# Sequence determinants of a minibinder interface on a PqqD family protein

The target is a PqqD family protein from Halorubrum, possibly one domain of a longer chain. Members of this family are generally known for binding precursor peptides during the biosynthesis of peptide-derived natural products.

Target sequence: MIEQHQTMNSANKFAETTTIVAADQCISTVVDGETVILHQDAGEYYSVNEVGTLIWELIQQPQTLDDISRAIVAEYDVAYEQCQRDVSEMLAEMENENLVRLDE

The binder is a 77-residue minibinder with a short N-terminal strand followed by helices.

Starting binder sequence: LHKFKPSLEVFYKWLEKLKEQVKKLLKKGNIEELEEVKRFIEKDFEFFLKYIKKNPEDEEMVNKIKELYKEIMKLFQ

Modelled complex:
Amino acid sequence: MIEQHQTMNSANKFAETTTIVAADQCISTVVDGETVILHQDAGEYYSVNEVGTLIWELIQQPQTLDDISRAIVAEYDVAYEQCQRDVSEMLAEMENENLVRLDE
Amino acid sequence: LHKFKPSLEVFYKWLEKLKEQVKKLLKKGNIEELEEVKRFIEKDFEFFLKYIKKNPEDEEMVNKIKELYKEIMKLFQ
Repeated sequence: MIEQHQTMNSANKFAETTTIVAADQCISTVVDGETVILHQDAGEYYSVNEVGTLIWELIQQPQTLDDISRAIVAEYDVAYEQCQRDVSEMLAEMENENLVRLDE
Repeated sequence: LHKFKPSLEVFYKWLEKLKEQVKKLLKKGNIEELEEVKRFIEKDFEFFLKYIKKNPEDEEMVNKIKELYKEIMKLFQ
């Protein structure tokens, strides 16, 4: 039994139709399998690991949470529900730092 | 997600990592990745110049970063 699946709180802060895309002011590149991101307006640097790099690369174009989760599950042998939770948490972190823009 | 506050040490550290990345990409001959990295380095340096205008800092370290940038840009010639 996995306790993570027993929470009553929504693990997903994003509506099914909401698209997520990298904010226009962000510029990034890959170094040693990780991505470094410069938020030009905030003047802050961020880095993400390999999984975060895949997410960041996907959201260079508008993606729903389902789009991202499906792409990761297609490449990795992981449960969709756990993947969606992890992706949602990463996207929420990015939103909190203004690294992404949400539409609809 | 790891957040880094700007400082001369952060600018220098990332610029050194970017130099090594440019060298690796030059060996591989991947033009698109080289153009992407070059664009990032140019924007990073623009941010650095804005940063030092607002935050007067140690001139020696500022000069080291400027010299490192010039060294990297020569790799693209």

The target site is a β-sheet surface running through Ile27–Val31, Val36–Leu38 and Gly43–Ser47, flanked by helix residues Glu93 and Glu97 and by Leu99. In the starting model, binder residues His2 and Phe4 pair through their backbones with target Ser47 and Tyr45. Binder helix 1 lies over Tyr45, Val36 and Ser47, while Phe40 and Phe47 of helix 2 cover the sheet from Ile27 to Tyr45. Polar contacts surround this core.

Structures and effects alike are computed, not measured: each effect comes from comparing how a structure prediction model rates the two interfaces. Whether any design really binds is unknown. Below, "the parent sequence" is the best design so far, and a mutant takes its place only when predicted to be better.

1. The first mutant combines Glu36Leu and Lys43Arg, both on binder helix 2. In the parent sequence, Glu36 lies only at the margin of target Ser28 and Thr29, while Lys43 packs against Ile27. Predicted binding of the target by this binder after the two replacements deteriorates greatly, and the parent sequence is retained. The model finds no reliable placement for the mutant, so no new contacts can be read. The old contacts are modest and do not explain so large a loss.

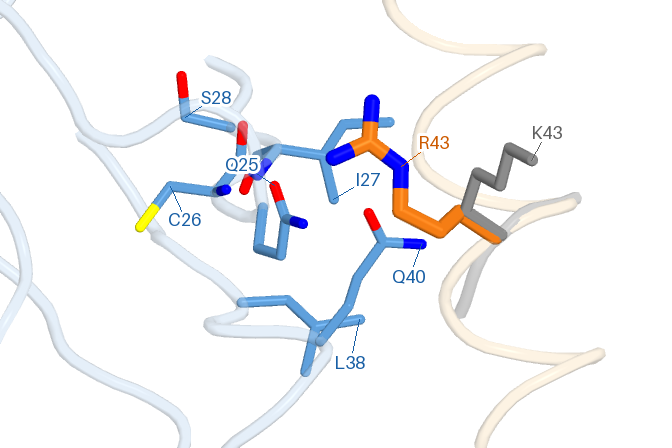
Binder replacement Lys43Arg beside target Ile27, Leu38 and Gln40, with the mutant laid onto the earlier pose; the old side chain is gray, the new one orange and target residues blue. Dashes in these pictures mark polar contacts in a single prediction; a bond that most other predictions lack is treated as absent in the text.

2. This mutant carries His2Tyr, Lys24Asn and Phe47Leu. His2 pairs with the backbone of target Ser47, Lys24 forms a salt bridge with Asp32, and Phe47 packs on Leu38, Gly43 and Tyr45. The predicted effect of the triple replacement on binding is strongly negative; the parent sequence stands. Tyr2 keeps the backbone pairing, but Asn24 makes no lasting contact and Leu47 no longer reaches Tyr45. Binder Val10 and Phe11 also leave Tyr45, although Lys17 gains a salt bridge with Asp32. The smaller, non-aromatic Leu47 probably covers the sheet less well, but the three effects are not separable.

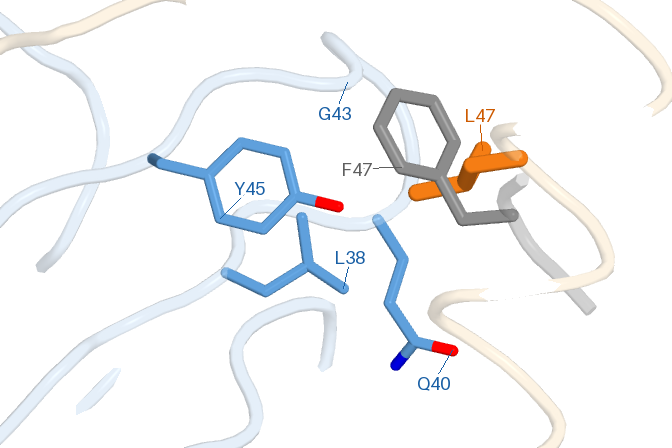
Binder replacement Phe47Leu near target Leu38, Gln40, Gly43 and Tyr45.

3. Here Lys3Pro, Lys24Trp and Lys43Arg are combined. Lys3 packs on target Glu44 and Tyr46 and forms a salt bridge with Glu97; Lys24 pairs with Asp32, and Lys43 rests on Ile27. The modelled complex suggests that this combination, versus the parent sequence, greatly loosens binding to the target, so it is not carried forward. The mutant has no dependable bound arrangement. Two positive charges facing acidic target residues are removed, which plausibly contributes, though no single replacement can be blamed.

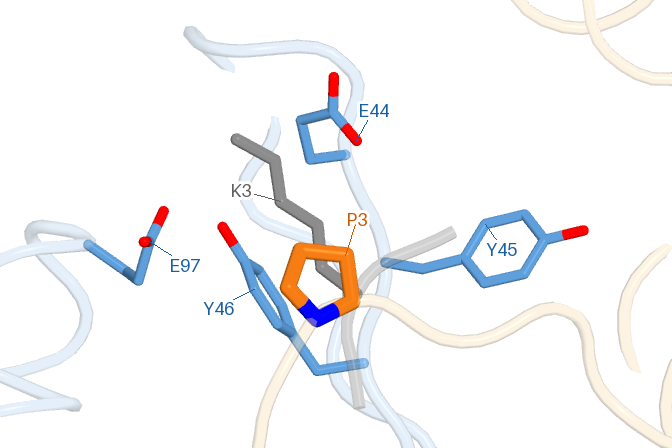
Binder replacement Lys3Pro near target Glu44, Tyr45, Tyr46 and Glu97.

4. A single replacement, Phe4Ser, alters the binder strand. Phe4 pairs with the backbone of target Tyr45 and packs its ring on Tyr45 and Tyr46. With Phe4Ser, the binder is predicted to rank above the parent sequence, and it becomes the new parent. Ser4 keeps the backbone pairing but gives up the ring packing, and Trp14 no longer packs on Ser47. The contact list, which only shrinks, does not explain the gain; it suggests merely that the aromatic side chain is dispensable here.

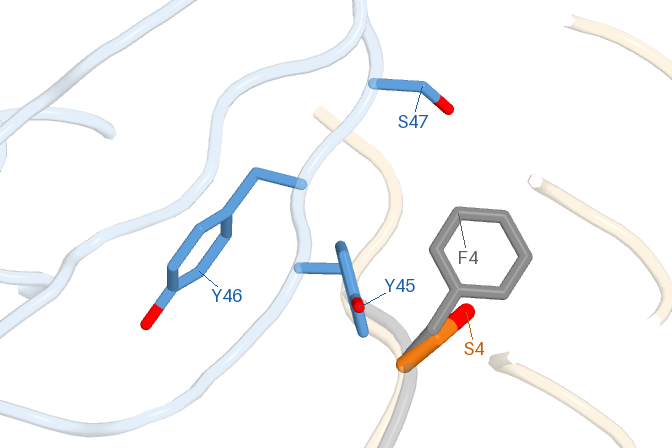
Binder replacement Phe4Ser beside target Tyr45, Tyr46 and Ser47.

5. The next mutant joins Leu1Met and His2Arg at the N-terminus. Leu1 packs on target Tyr46, Glu93 and Leu99, and His2 pairs with the backbone of Ser47. For this double mutant, the predicted binding affinity improves, and both replacements enter the parent sequence. Met1 now also packs on Val48, Met94 and Glu97, Arg2 preserves the backbone pairing, and Lys3 adds packing on Glu97. The longer, flexible methionine may account for the wider coverage, but the share of each replacement remains unknown.

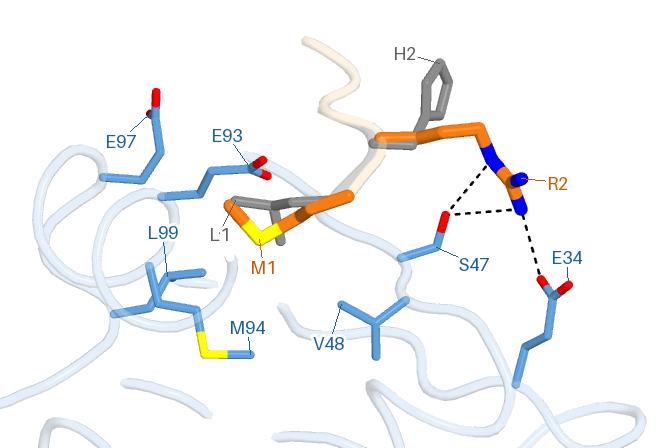
Binder replacements Leu1Met and His2Arg near target Ser47, Val48, Glu93, Met94 and Leu99.

6. Lys5His and Phe47Leu are introduced together. Lys5 only grazes target Glu44, whereas Phe47 packs on Leu38, Gly43 and Tyr45. Predicted binding of the target by this binder after the two replacements deteriorates sharply, leaving the parent sequence unchanged. His5 packs on Tyr45 and Leu47 retains all three of its neighbours, yet the whole binder shifts. Val10 and Phe11 leave Tyr45, Val10 and Lys13 move onto Val31, and Lys3 loses its packing on Glu97. The loss seems to follow this rearrangement, whose cause is not isolated.

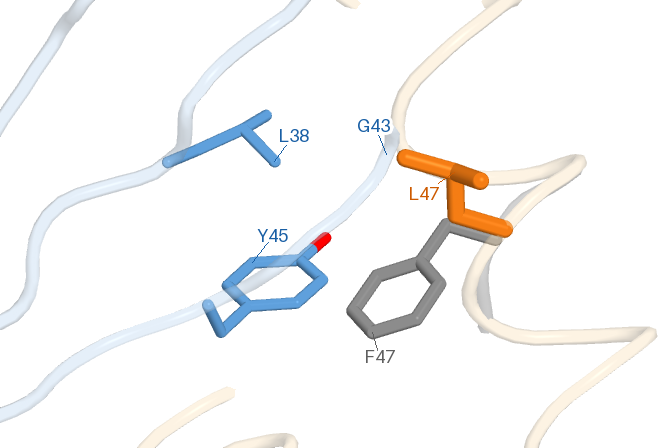
Binder replacement Phe47Leu near target Leu38, Gly43 and Tyr45, with the old binder laid onto the new pose.

7. This mutant contains Phe11Tyr and Phe40Val. Phe11 packs on target Tyr45, and Phe40 fills a surface formed by Ile27, Ser28, Thr29, Val36 and Leu38. The predicted effect of the pair on binding is strongly negative, and the parent sequence is kept. No trustworthy interface emerges from the model. Valine is much smaller than phenylalanine and probably leaves part of that surface uncovered, although Phe11Tyr may also contribute.

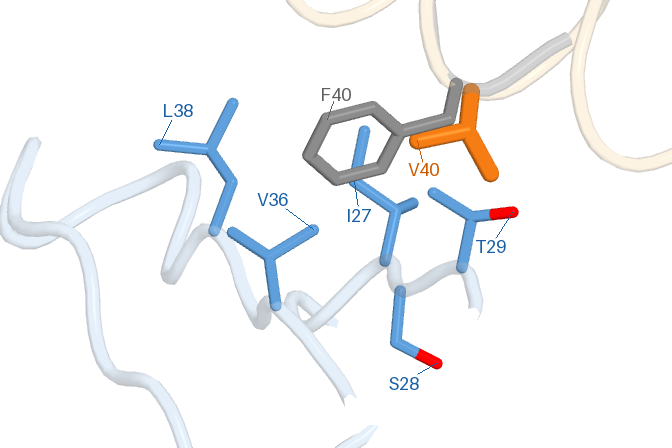
Binder replacement Phe40Val near target Ile27, Thr29, Val36 and Leu38, laid onto the earlier pose.

8. Pro6Ala and Lys43Ala shorten two side chains. Pro6 packs on target Gly43, and Lys43 packs on Ile27. The modelled complex suggests that the pair, versus the parent sequence, does not appreciably change binding to the target; the parent sequence remains in place. Ala6 makes only marginal contact with Gly43 and Tyr45, Ala43 still packs on Ile27, and Phe47 withdraws from Tyr45. The retained contact at Ile27 suggests that the lysine charge is not essential at position 43.

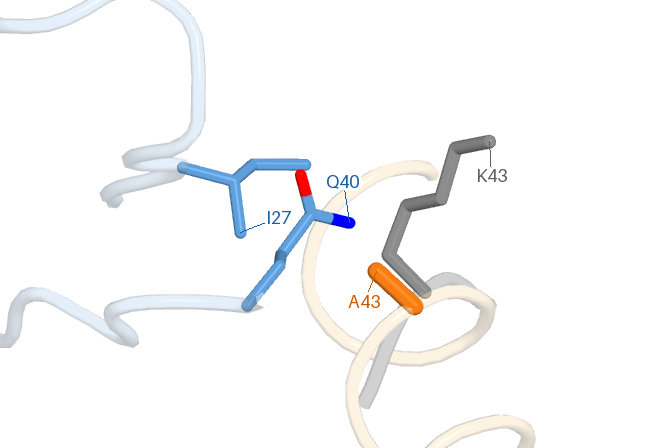
Binder replacement Lys43Ala beside target Ile27 and Gln40.

9. Gln21Tyr is tested alone. The side chain of Gln21 hydrogen-bonds to the backbone of target Val30. With Gln21Tyr, the binder is predicted to rank far below the parent sequence, which therefore persists. Tyr21 packs on Val31 and Asp32 instead, and Phe47 loses its packing on Tyr45. The added aromatic contact apparently does not compensate for the missing polar one.

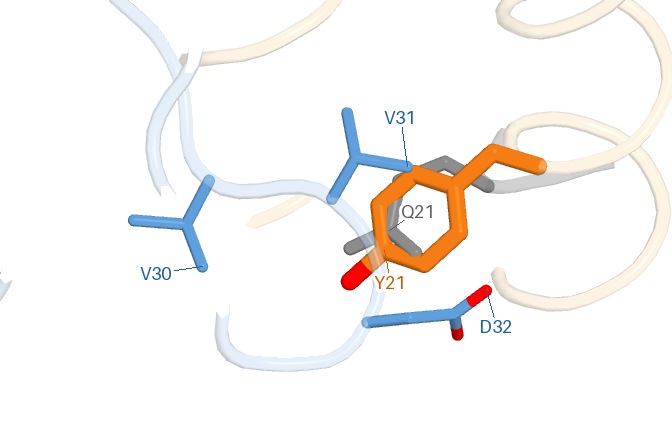
Binder replacement Gln21Tyr near target Val30, Val31 and Asp32.

10. Phe11Gln is also a single replacement. Phe11 packs on target Tyr45 from binder helix 1. For the Phe11Gln variant, the predicted binding affinity declines severely, and the replacement is discarded. The model no longer settles on a defined complex. Exchanging an aromatic side chain for a polar one likely weakens the contact with Tyr45, and here no companion change complicates the reading.

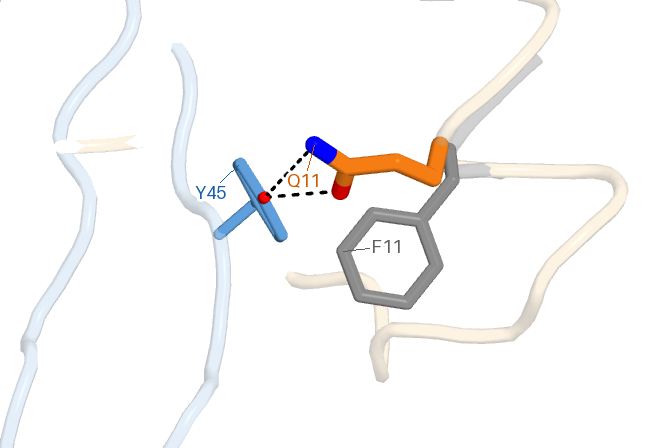
Binder replacement Phe11Gln beside target Tyr45.

11. Arg2Leu and Lys24Arg are combined. Arg2 pairs through its backbone with target Ser47, and Lys24 forms a salt bridge with Asp32. Predicted binding of the target by this binder after both replacements deteriorates markedly; the parent sequence continues. The mutant's position on the target is too uncertain to assign contacts. Since Lys24Arg conserves the positive charge, charge loss at position 24 cannot be the explanation, and the cause remains open.

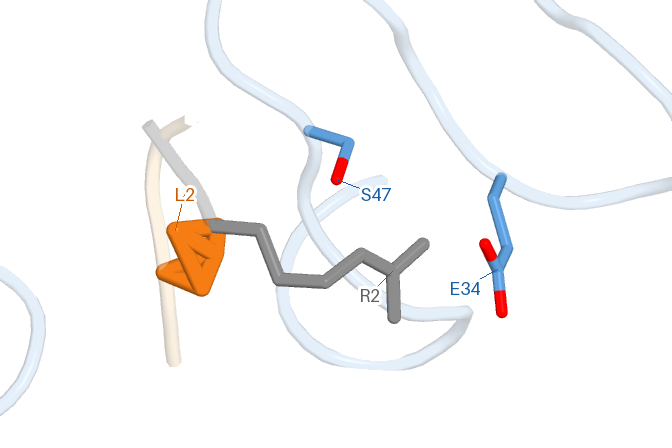
Binder replacement Arg2Leu near target Glu34 and Ser47.

12. Three replacements, Lys3Tyr, Val37Gln and Phe40Trp, are made together. Lys3 packs on target Glu44, Tyr46 and Glu97 and forms salt bridges with both glutamates. Val37 lies at the edge of Thr29, and Phe40 covers Ile27, Ser28, Thr29, Val36 and Leu38. The predicted effect on binding is strongly negative, so the parent sequence is maintained. No stable arrangement is predicted. Tyrosine cannot replace the positive charge of Lys3, a likely but unisolated contribution.

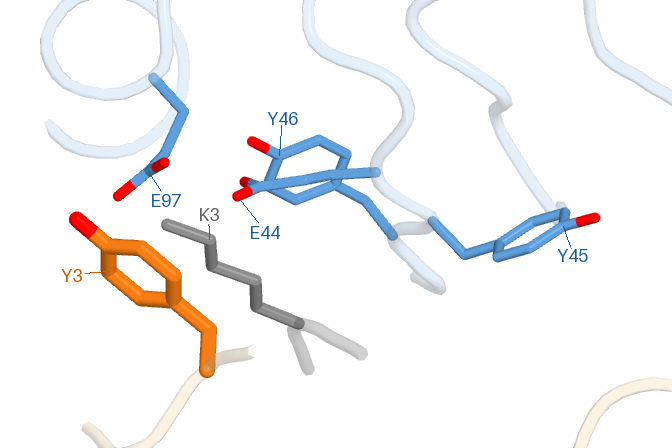
Binder replacement Lys3Tyr near target Glu44, Tyr46 and Glu97, laid onto the earlier pose.

13. The mutant combines Met1Arg, Glu36Leu and Arg39Gln. Met1 packs on target Tyr46, Val48, Glu93, Met94, Glu97 and Leu99; Glu36 packs on Thr29, and Arg39 sits at the fringe of Ile27. The modelled complex suggests that these replacements, versus the parent sequence, greatly loosen binding to the target, and none is adopted. The new interface cannot be resolved with confidence. A charged Arg1 may suit Val48, Met94 and Leu99 poorly, but the other changes could matter equally.

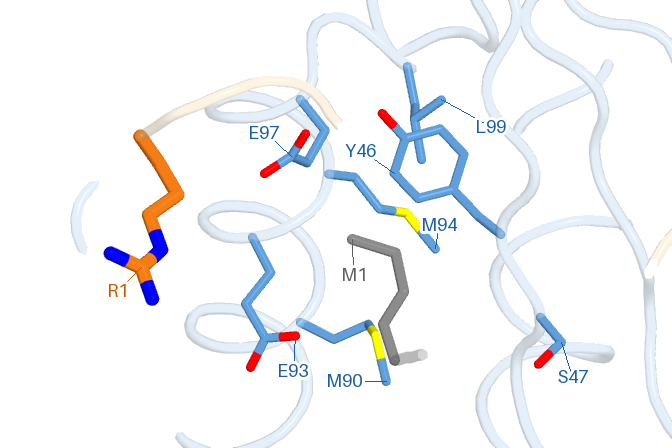
Binder replacement Met1Arg near target Tyr46, Glu93, Met94, Glu97 and Leu99, laid onto the earlier pose.

14. Pro6Ala, Glu33Arg and Lys43Leu are introduced together. Pro6 packs on target Gly43, Glu33 has no lasting partner, and Lys43 packs on Ile27. With these replacements, the binder is predicted to rank above the parent sequence, and all three are carried forward. Ala6 pairs with the backbone of Gly43 and packs on Gly43 and Tyr45; Arg33 forms a salt bridge with Glu57; Leu43 stays on Ile27. The backbone of Lys5 also hydrogen-bonds to Glu44. Some packing by Phe11, Phe40 and Phe47 is lost, although Phe47 gains Gln40. The opposite charges of Arg33 and Glu57 plausibly help, but the gain belongs to the combination.

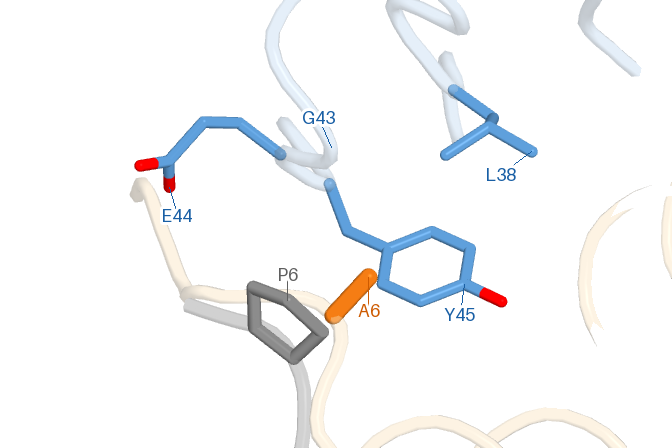
Binder replacement Pro6Ala near target Gly43, Glu44 and Tyr45.

15. Arg2Lys and Lys5Pro modify the binder strand. Arg2 pairs with the backbone of target Ser47, and the backbone of Lys5 hydrogen-bonds to Glu44. For this double mutant, the predicted binding affinity holds steady, and the parent sequence is not replaced. Lys2 keeps its pairing, while Pro5 loses the hydrogen bond and only skims Gly43, Glu44 and Tyr45. The bond from position 5 therefore appears to add little, unless Arg2Lys offsets its loss.

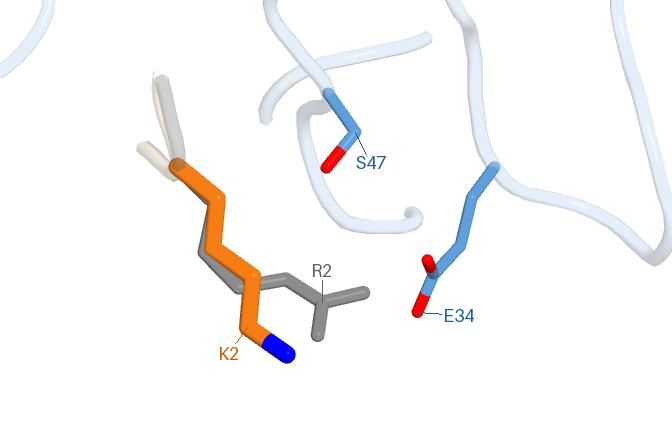
Binder replacement Arg2Lys near target Glu34 and Ser47.

16. Lys3Leu, Ser4Tyr and Lys5Glu alter three consecutive strand residues. Lys3 packs on target Glu44, Tyr46 and Glu97 and forms a salt bridge with Glu97; Ser4 pairs with the backbone of Tyr45, and the Lys5 backbone bonds to Glu44. Predicted binding of the target by this binder after the triple replacement deteriorates drastically, and the parent sequence is preserved. The model gives no coherent interface. Losing positive charge beside Glu44 and Glu97 is a probable factor, not an isolated one.

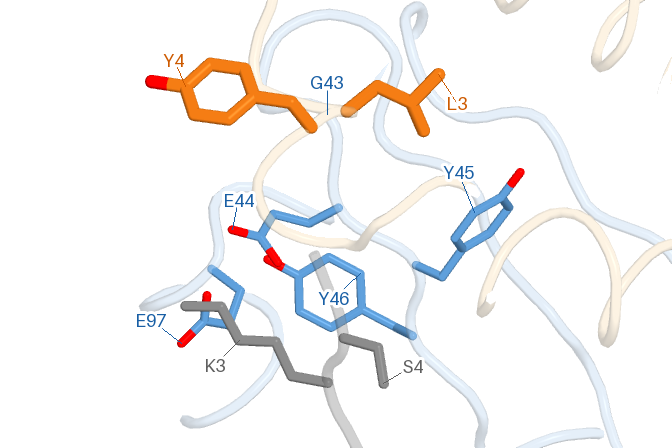
Binder replacements Lys3Leu and Ser4Tyr near target Glu44, Tyr45, Tyr46 and Glu97, laid onto the earlier pose.

17. Ser4Tyr, Gln21Glu and Asp44Ser are combined. Ser4 pairs with the backbone of target Tyr45, Gln21 hydrogen-bonds to the backbone of Val30 and packs on Val31, and Asp44 hydrogen-bonds to and packs on Tyr45. The predicted effect on binding is plainly negative, and the parent sequence stays. Tyr4 keeps its pairing and adds packing on Tyr45 and Tyr46 and a hydrogen bond to Ser47. However, Ser44 nearly loses Tyr45, Ala6 loses its backbone pairing, and Glu21 lies near the like-charged Asp32, a probable source of repulsion. Arg33 takes over a hydrogen bond to the Val30 backbone, without predicted net benefit.

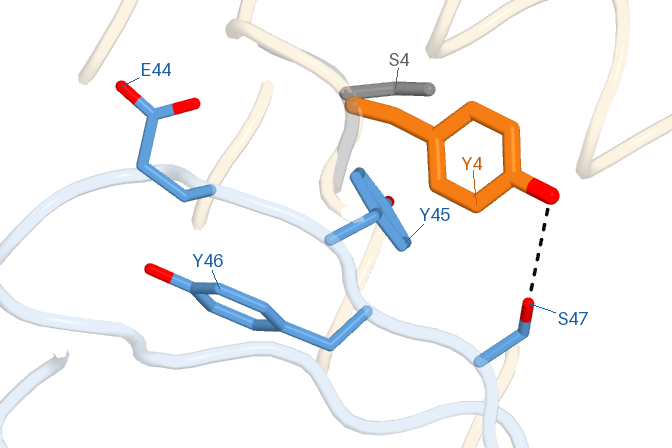
Binder replacement Ser4Tyr near target Tyr45, Tyr46 and Ser47.

18. Ser4Tyr, Phe11Gln and Asp44Thr are made together. Ser4 pairs with the backbone of target Tyr45, Phe11 now barely meets that residue, and Asp44 hydrogen-bonds to it and packs on it. The modelled complex suggests that the combination, versus the parent sequence, greatly loosens binding to the target; it is not retained. Tyr4 again gains Tyr45, Tyr46 and Ser47, and Gln11 hydrogen-bonds to Tyr45. Thr44 turns to Leu38, while Lys5 loses its backbone bond and Ala6 its contacts with Gly43. The new contacts evidently do not offset these losses, though the decisive one is unclear.

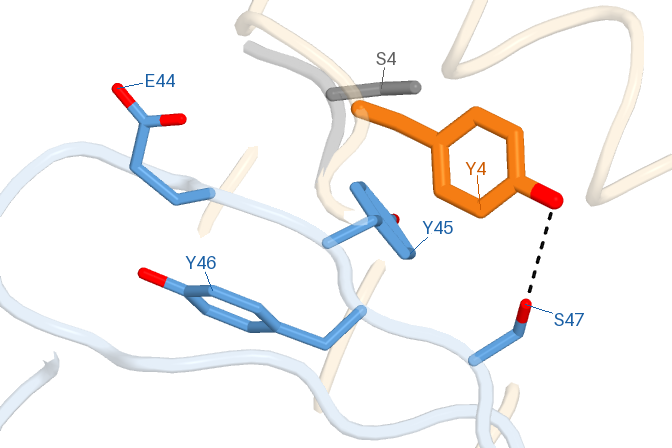
Binder replacement Ser4Tyr near target Glu44, Tyr45, Tyr46 and Ser47.

The best design overall is the parent sequence established by mutant 14. It differs from the starting binder by Leu1Met, His2Arg, Phe4Ser, Pro6Ala, Glu33Arg and Lys43Leu, and is predicted to bind far better.

Final binder sequence: MRKSKASLEVFYKWLEKLKEQVKKLLKKGNIERLEEVKRFIELDFEFFLKYIKKNPEDEEMVNKIKELYKEIMKLFQ

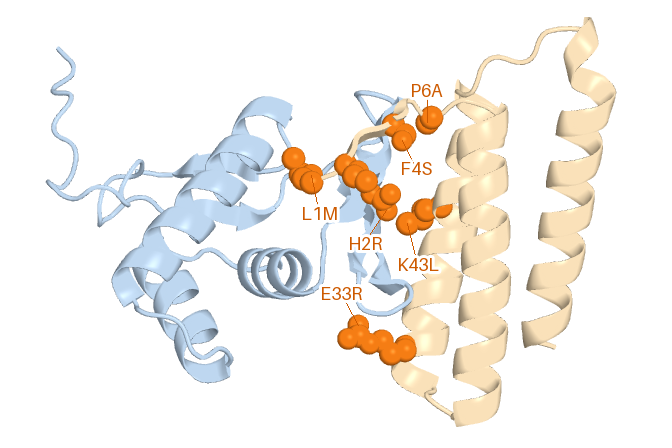
The whole final complex, with the target pale blue, the binder pale orange and the side chains that differ from the start shown as orange spheres.

Taken together, the predictions favor a binder strand that pairs with target Ser47 and Tyr45 through its backbone. Position 4 favors small, polar serine: Phe4Ser helps alone, and Ser4Tyr appears only in weaker mutants, always with other changes. Position 1 favors flexible, hydrophobic methionine. Position 3 favors lysine facing Glu44 and Glu97, since proline, tyrosine and leucine all occur in failing combinations. Arginine and lysine both seem acceptable at position 2.

On the helices, the clearest warnings come from single replacements: Gln21 should keep its side-chain bond to Val30, and Phe11 should not become glutamine, even though its final contact with Tyr45 is slight. Phe40 and Phe47 are best kept as broad aromatic cover for the sheet, because their tested substitutes appear only in losing combinations. Lys24 and Asp44 likewise merit retention as partners for Asp32 and Tyr45. Position 43 tolerates alanine and accepts leucine against Ile27, whereas arginine occurs there only in failing mutants. Arg33 offers a plausible added charge pair with Glu57. The predictions advise against trading these polar anchors for extra aromatic contacts, and against reading a longer contact list as stronger binding.